Substitutions in a nanobody against Paenibacillus thioredoxin

The target is thiol reductase thioredoxin from Paenibacillus: MKKLSSASEFEREIQGDQTAVVKFYADWCPDCKRLDQHFGQIISEYPTFNFYDVNVEELVDVAEGQDVRGIPSLLVFRNGQKVAHLHSANLKTPQQARDFLNTL

The starting nanobody, numbered sequentially like the target: QVQLQESGGGLVQAGGSLRLSCVASGRDFASRALVWFRQAPGKERKFVAAIFGSSTYYAESVKGRFTISRDNAKNTVHLQMNSLKPEDTAVYYCHSASSDDFWLYWGKGTQVTVSS

Computed backbone of the complex, before any changes:
Amino acid sequence: MKKLSSASEFEREIQGDQTAVVKFYADWCPDCKRLDQHFGQIISEYPTFNFYDVNVEELVDVAEGQDVRGIPSLLVFRNGQKVAHLHSANLKTPQQARDFLNTL
Amino acid sequence: QVQLQESGGGLVQAGGSLRLSCVASGRDFASRALVWFRQAPGKERKFVAAIFGSSTYYAESVKGRFTISRDNAKNTVHLQMNSLKPEDTAVYYCHSASSDDFWLYWGKGTQVTVSS
């Protein structure tokens, strides 16, 4: 999983035709820490997806521009377009992440 | 609903110190992340420091110079800023967040100006 450290990098990485899954987080977030304990296994289950994360406090304008209102959130992009958005209220367990990714 | 009010900004010479305060209204102060951001003219907001529970987090540019703390009895978060540099000049915003309402609650900001 690659951390995106600039808005330019975010814009480049979402332009591909492969599914880009971007996890939005903050370092203090307890739900994010709990999800992270399981996310390595989740990544291995979807080898055709490219996984990235974004620290919302480092990339404030990216997070606001994508309507990220809670953390963690999973946002999915193809060809520069957001095709799915899992809000933090529905991302409290690893199984919720899997259920969401299975719809893609 | 949370309301936030910053104070303690001002003009200071390089090498000096300021202490910012932010008073929060509303419930659940102790359970929220309290975060300082700053914004220089023409720049995007930048993370400065956060406190959640007993844990503190700092941007690399301020580590060792700034200290965040909170007083739960007074619903107040502080930012002690030492060894100030001209590049610390910005409007400093207090921000209160939880996992599900990350962007909702911001103060109006307090100006910090560091002269050489």
């Amino acid at each position: 999983m690659k951390k995106l450290s600039s808005a330019s990098e975010f814009e480049r990485e979402i332009q591909g035709d492969q599914t880009a899954v971007v996890k939005f987080y903050a370092d203090w977030c307890p739900d994010c820490k709990r999800l992270d304990q399981h996310f390595g296994q989740i990544i291995s289950e979807y080898p055709t997806f490219n996984f990235y994360d974004v620290n919302v406090e480092e990339l404030v304008d990216v997070a606001e521009g994508q309507d990220v209102r809670g953390i963690p959130s999973l946002l999915v992009f193809r060809n520069g377009q957001k095709v799915a958005h899992l809000h933090s209220a529905n991302l409290k367990t690893p199984q919720q992440a899997r259920d969401f990714l299975n719809t893609l | 609903q949370v309301q936030l009010q910053e104070s303690g900004g001002g003009l200071v010479q390089a090498g000096g110190s300021l202490r910012l305060s932010c008073v929060a209204s509303g419930r659940d102060f102790a359970s929220r992340a309290l975060v300082w951001f700053r914004q220089a003219p023409g720049k995007e907001r930048k993370f400065v420091a956060a406190i959640f529970g007993s844990s503190t987090y700092y941007a690399e540019s301020v580590k060792g110079r700034f200290t965040i703390s909170r007083d739960n009895a007074k619903n107040t978060v502080h930012l002690q800023m030492n060894s100030l540099k001209p590049e610390d000049t910005a409007v400093y915003y207090c921000h209160s967040a939880s996992s599900d309402d990350f962007w909702l609650y911001w103060g109006k900001g307090t100006q910090v100006t560091v002269s050489s």

All structures and binding effects here were computed from modelled interfaces, not measured.

Round 1 combined Y57P and S98K. Y57 in CDR2 rested against target D27 and W28, while S98 in CDR3 grazed W28. The model predicted greatly impaired binding. P57 reached only D27, K98 added no contact, and binder D100 lost its hydrogen bond to target S88. Uncovering W28 may have contributed.

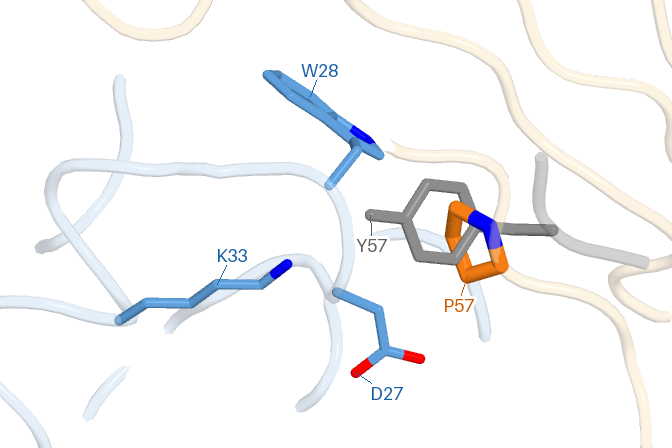
Y57P beside target D27, W28 and K33, with the old side chain gray, the new one orange and target residues blue. Dashes in these pictures mark polar contacts in a single prediction; the discussion ignores those that don't recur across predictions.

Round 2 tried S54T, at a CDR2 serine with no lasting target contact. The predicted interaction stayed about the same, and the serine was kept. Threonine also stayed clear of the target, so its extra methyl presumably had nothing to act on.

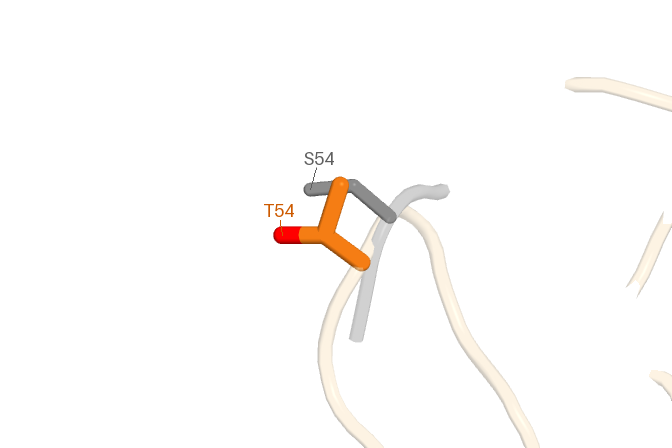
S54T, with no target residue close enough to draw.

Round 3 paired F52E with D100E. F52 in CDR2 covered target W28 and P30, and D100 in CDR3 had a hydrogen bond to S88 and a salt bridge to K92. In the model, the target was engaged less well than by the starting design. E52 lost P30, while E100 kept both links but approached the target's negative D31. Either charge could have been poorly placed.

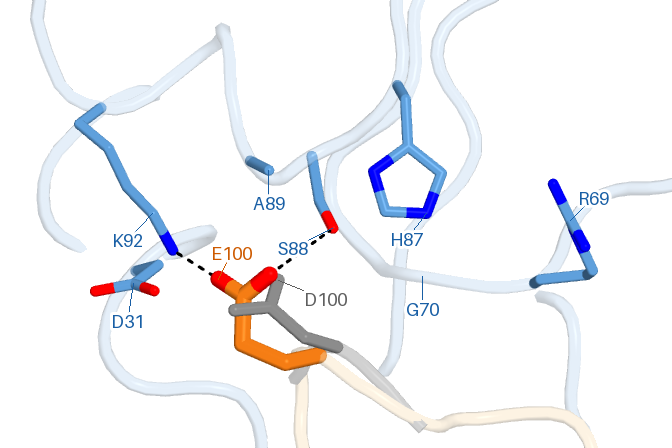
D100E with target D31, S88 and K92.

Round 4 made V35F and Y57E. V35 in CDR1 brushed target E57, and binder Y57 lay on D27 and W28. Computed binding fell sharply. No reliable pose emerged, so crowding by phenylalanine or repulsion between the new glutamate and the target's acids are only guesses.

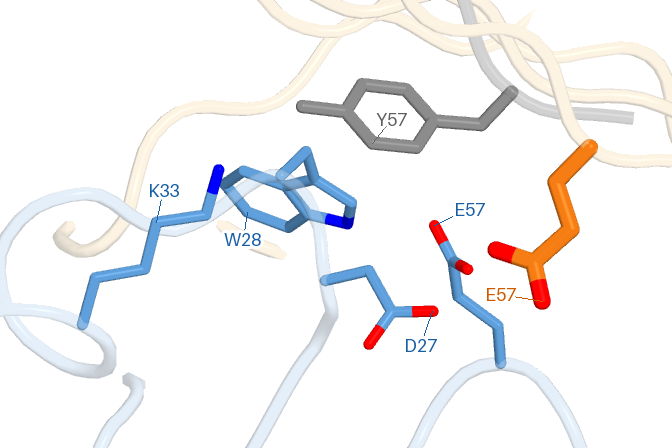
Y57E with target D27, W28, K33 and E57.

Round 5 introduced Y57R, S99R and D100N. Y57 touched target D27 and W28, S99 in CDR3 bonded backbone to backbone with I71, and D100 held S88 and K92. The predicted interaction weakened. R57 formed salt bridges with target D27 and E58 but left W28, R99 paired with D31, and N100 lost the aspartate's bonds. Both arginines also neared target lysines. The new salt bridges apparently did not offset the costs.

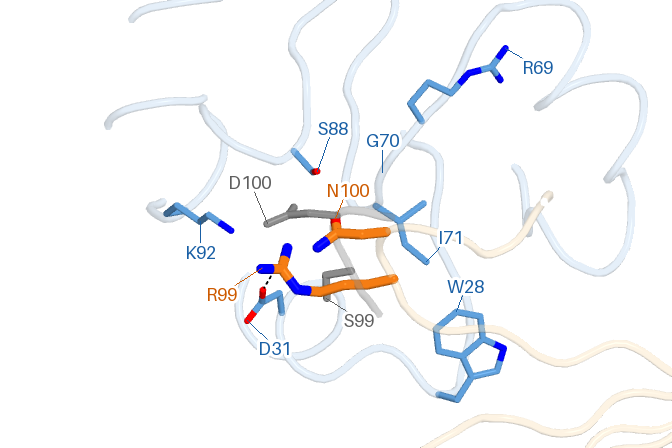
S99R and D100N with target D31, I71, S88 and K92.

Round 6 tested V35R, Y57F and S99I, replacing the light touch on target E57, the tyrosine over D27 and W28, and the serine bonded to I71. Modelled engagement was far poorer than at the start. Yet R35 paired with target E57, F57 kept its packing, and I99 added P30 and D31, so the contacts do not readily explain the drop.

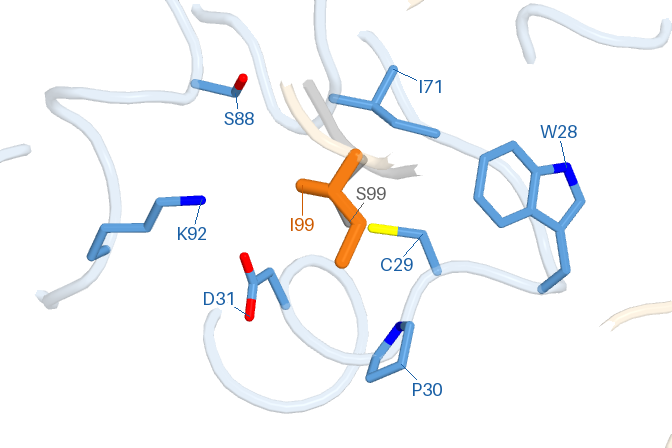
S99I with target P30, D31, I71 and S88.

Round 7 was A97G alone, at a CDR3 alanine nestled against target W28. The model predicted impaired binding. Glycine hardly reached the tryptophan, suggesting that even one methyl group was useful there, though a looser backbone could also have mattered.

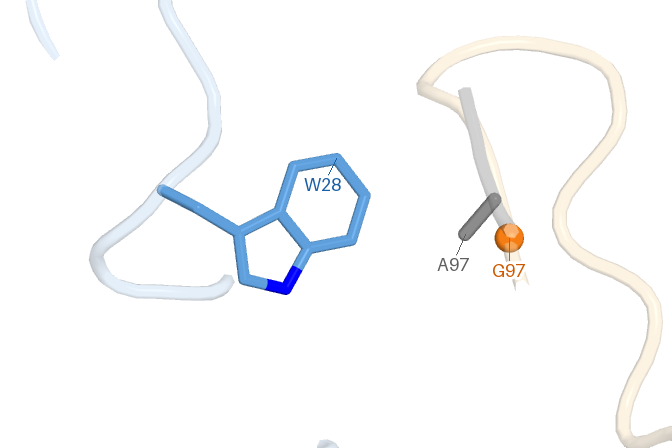
A97G beside target W28.

Round 8 made S99W, at the serine whose backbone bonded to target I71. The computed interaction weakened greatly. Tryptophan kept that bond and added packing on P30 and I71. Extra contact was evidently not enough, perhaps because a rigid, greasy ring suited the charged neighborhood of target D31 and K92 poorly.

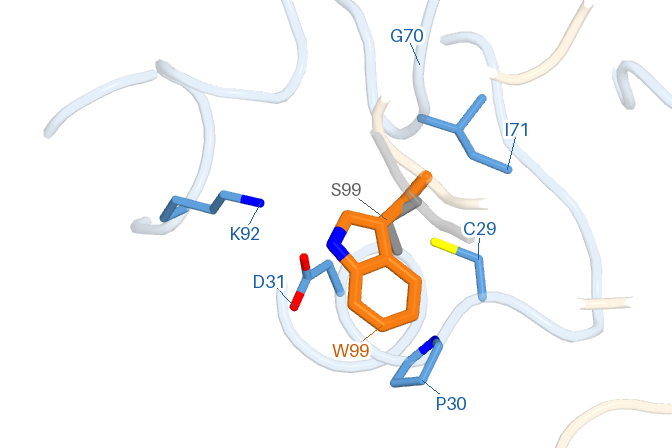
S99W with target P30, D31, I71 and K92.

Round 9 combined L34M in CDR1, T56P in CDR2 and S98N. Only S98 had touched the target, lightly, at W28. Predicted engagement was better than for the starting design, and this became the best design so far. The contacts at these positions were unchanged and do not explain the gain. An effect on loop shape is possible, but no single substitution can be credited.

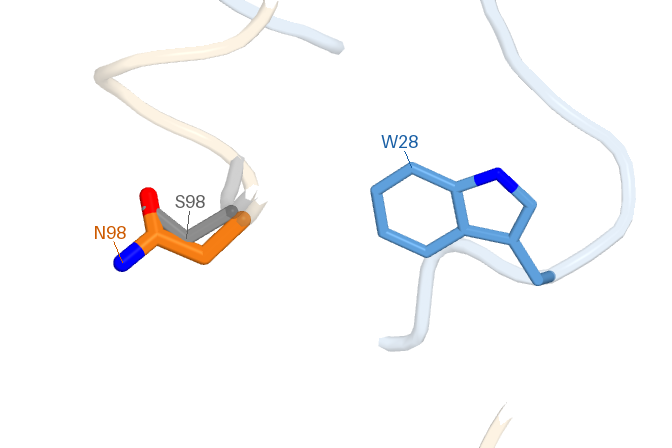
S98N beside target W28.

Round 10 added F102I to that design. F102 in CDR3 sat against target W28, V56, E57 and I71, with a backbone hydrogen bond to R69. The model predicted improved binding, and I102 was carried forward. It kept V56, I71 and the backbone bond, trading W28 and E57 for packing on R69 and G70. A compact branched side chain probably fitted this loop better than a ring.

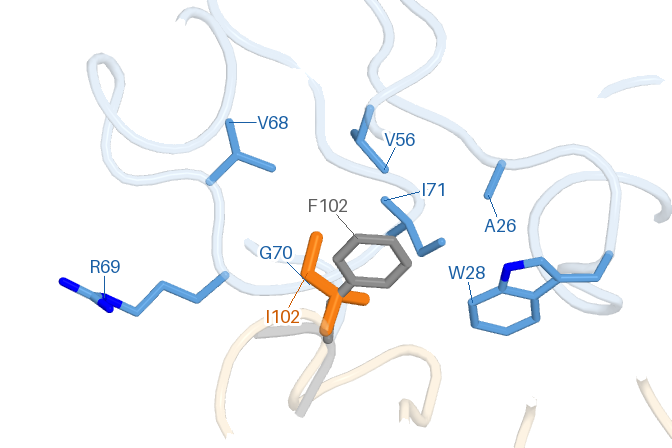
F102I with target W28, V56, R69, G70 and I71.

Round 11 tried S99L, D101Y and I102Y. S99 bonded to target I71, D101 skimmed R69, and I102 lay against V56 and R69 through I71. The modelled interaction became much weaker. L99 reached W28 and C29, Y101 gained nothing, and Y102 lost G70 and I71. Binder W103 also lost its hold on V60 and V68, suggesting that the added bulk had shifted CDR3.

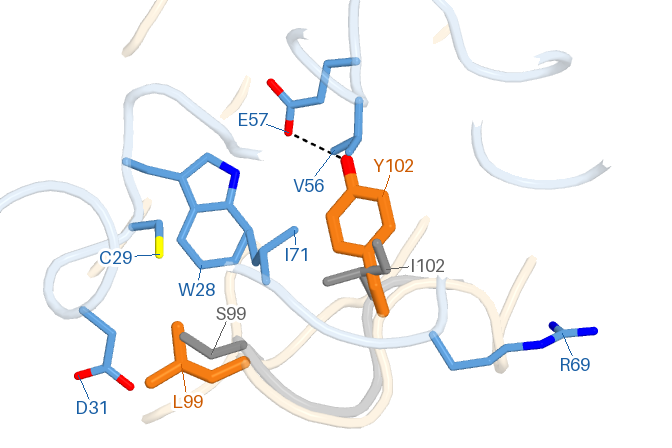
S99L and I102Y with target W28, C29, V56, R69 and I71.

Round 12 made F52I, Y57L and W103N. F52 and Y57 flanked target W28, with Y57 now also hydrogen bonded to target K33. W103 in CDR3 covered V56, V60 and E64 and bonded to the V68 backbone. Predicted engagement was far below the best design so far. There was no dependable pose, and removing three aromatics together may have stripped away too much packing.

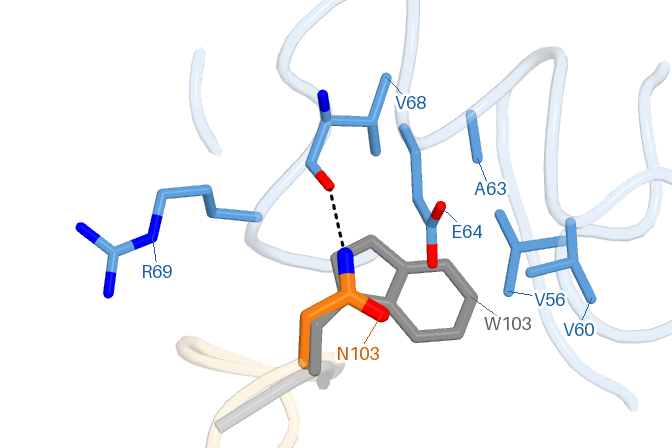
W103N with target V56, V60, E64 and V68.

Round 13 brought together A33K, F52L and S99R. Binder A33 in CDR1 touched target W28, F52 touched W28 and P30, and S99 bonded to I71. The model predicted severely impaired binding and could not place the nanobody with confidence. A long lysine and a missing ring may both have spoiled the fit around W28.

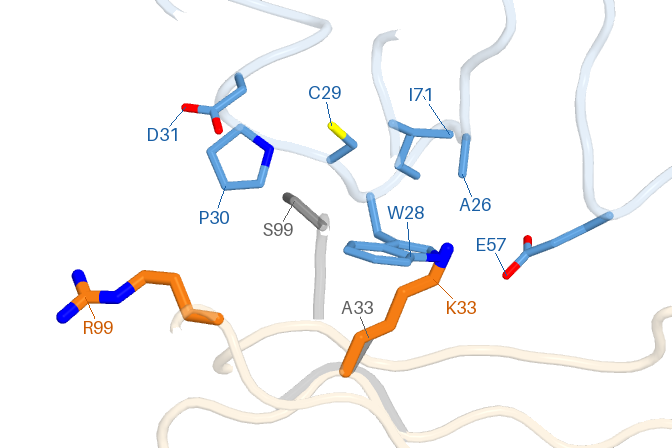
S99R and A33K laid onto the earlier design's pose, with target W28, P30, D31 and I71.

Round 14 tested V35N, F52Y and S99F, at the residues facing target E57, the W28 and P30 pair, and I71, respectively. The computed interaction weakened greatly. N35 made only glancing contact, Y52 kept its packing, and F99 spread over W28, C29 and P30. The resemblance to S99W made position 99 a suspect, though it was not isolated here.

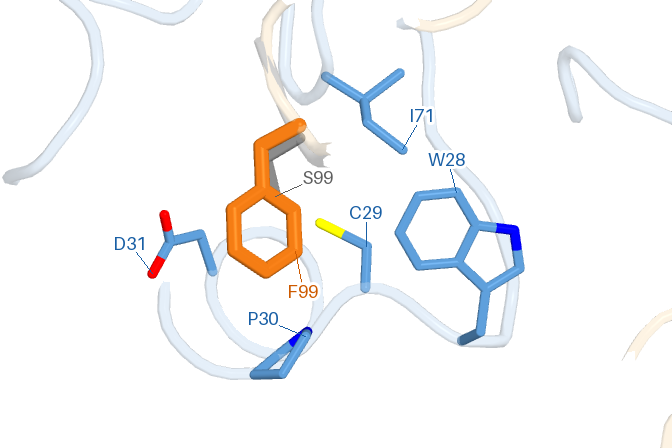
S99F with target W28, C29, P30 and I71.

Round 15 paired D100S with I102V. D100 held target S88 and K92, and I102 lay along V56 and R69 through I71. In the model, the target was engaged far less well. S100 lost both polar links, and V102 no longer packed against R69 or G70. Both side chains may simply have been too short.

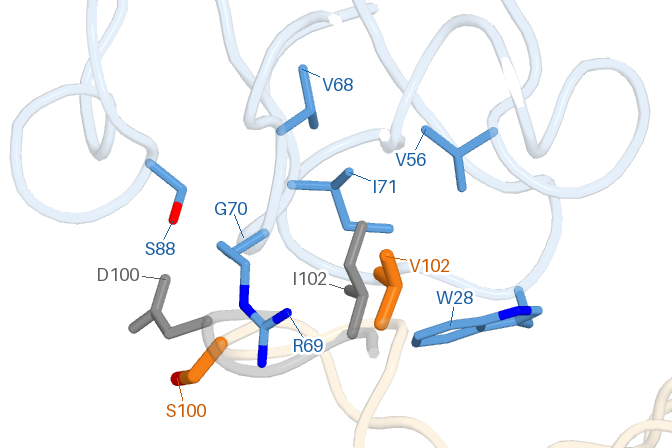
I102V and D100S with target V56, R69, G70, I71 and S88.

Round 16 combined S99R and W103L. S99 had its backbone bond to target I71, while W103 spanned V56, V60 and E64 and bonded to V68. The model predicted improved binding, and both substitutions were kept. R99 retained the I71 bond, formed a salt bridge with D31 and hydrogen bonded to the S88 and L91 backbones, although it sat near K92 and binder D100 lost its links. L103 settled on E64, V68 and R69, while binder R45 and W106 took up V60. The arginine's polar network plausibly helped, but it had failed with other partners in rounds 5 and 13, so the credit belongs to the pair.

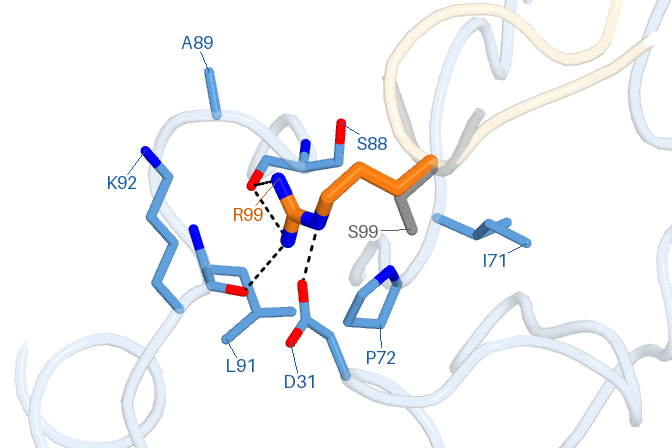
S99R with target D31, I71, S88, L91 and K92.

Round 17 made F52K and D101N. F52 covered target W28 and P30, and D101 lightly touched R69. The predicted interaction weakened drastically. No trustworthy pose was found. Placing a charge on that nonpolar patch seemed the likelier cause, although the two substitutions were not separated.

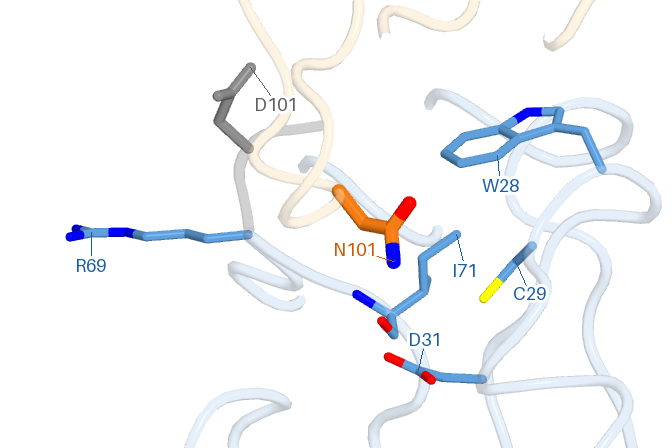
D101N laid onto the earlier design's pose, with target R69 and I71.

Round 18 tried L103D, at the leucine lying on target E64, V68 and R69. Modelled engagement was far worse than for the best design so far. The pose changed, and aspartate made no lasting contact. It probably gave up nonpolar packing while bringing a negative charge toward target E64.

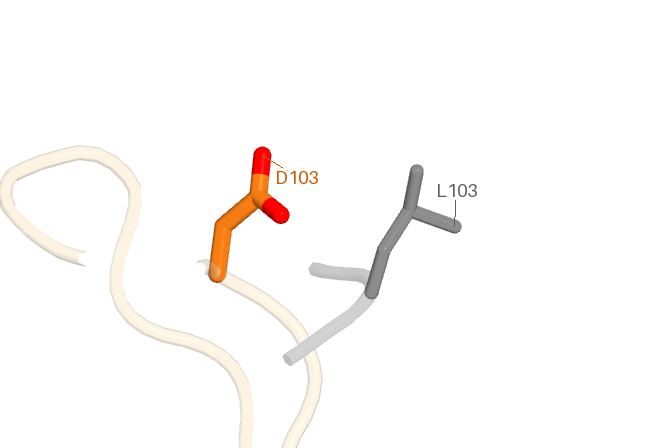
L103D, with the old binder laid onto the new pose and no target residue close enough to draw.

The overall best came from round 16 and carried L34M, T56P, S98N, S99R, F102I and W103L. It had a confidently modelled interface and was predicted to bind far better than the start.

Its sequence: QVQLQESGGGLVQAGGSLRLSCVASGRDFASRAMVWFRQAPGKERKFVAAIFGSSPYYAESVKGRFTISRDNAKNTVHLQMNSLKPEDTAVYYCHSANRDDILLYWGKGTQVTVSS

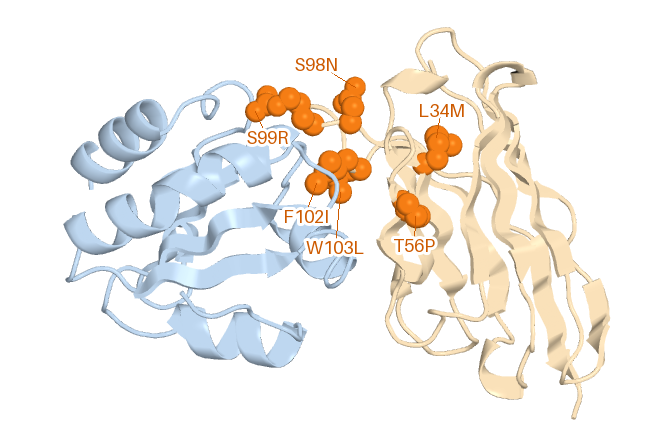
The whole final complex, with the target pale blue, the binder pale orange and side chains that differ from the start as orange spheres.

The predictions favored enclosing target W28 with small side chains at binder 33 and 97 and aromatics at 52 and 57. Only A97 was tested alone, but every variant that changed F52 or Y57 fared worse. In CDR3, they favored backbone hydrogen bonds from 99 and 102 to target I71 and R69, isoleucine at 102, and arginine at 99 facing D31 together with leucine at 103. Framework F37, F47, R45 and W106, never varied, covered the target's E57 to E64 stretch, with R45 pairing with D61 and E64.

The predictions disfavored glycine at 97, tryptophan at 99 and aspartate at 103. Less certainly, since they came with other substitutions, they also argued against other hydrophobic residues at 99, charges at 33 or 52, and replacing V35 or D100.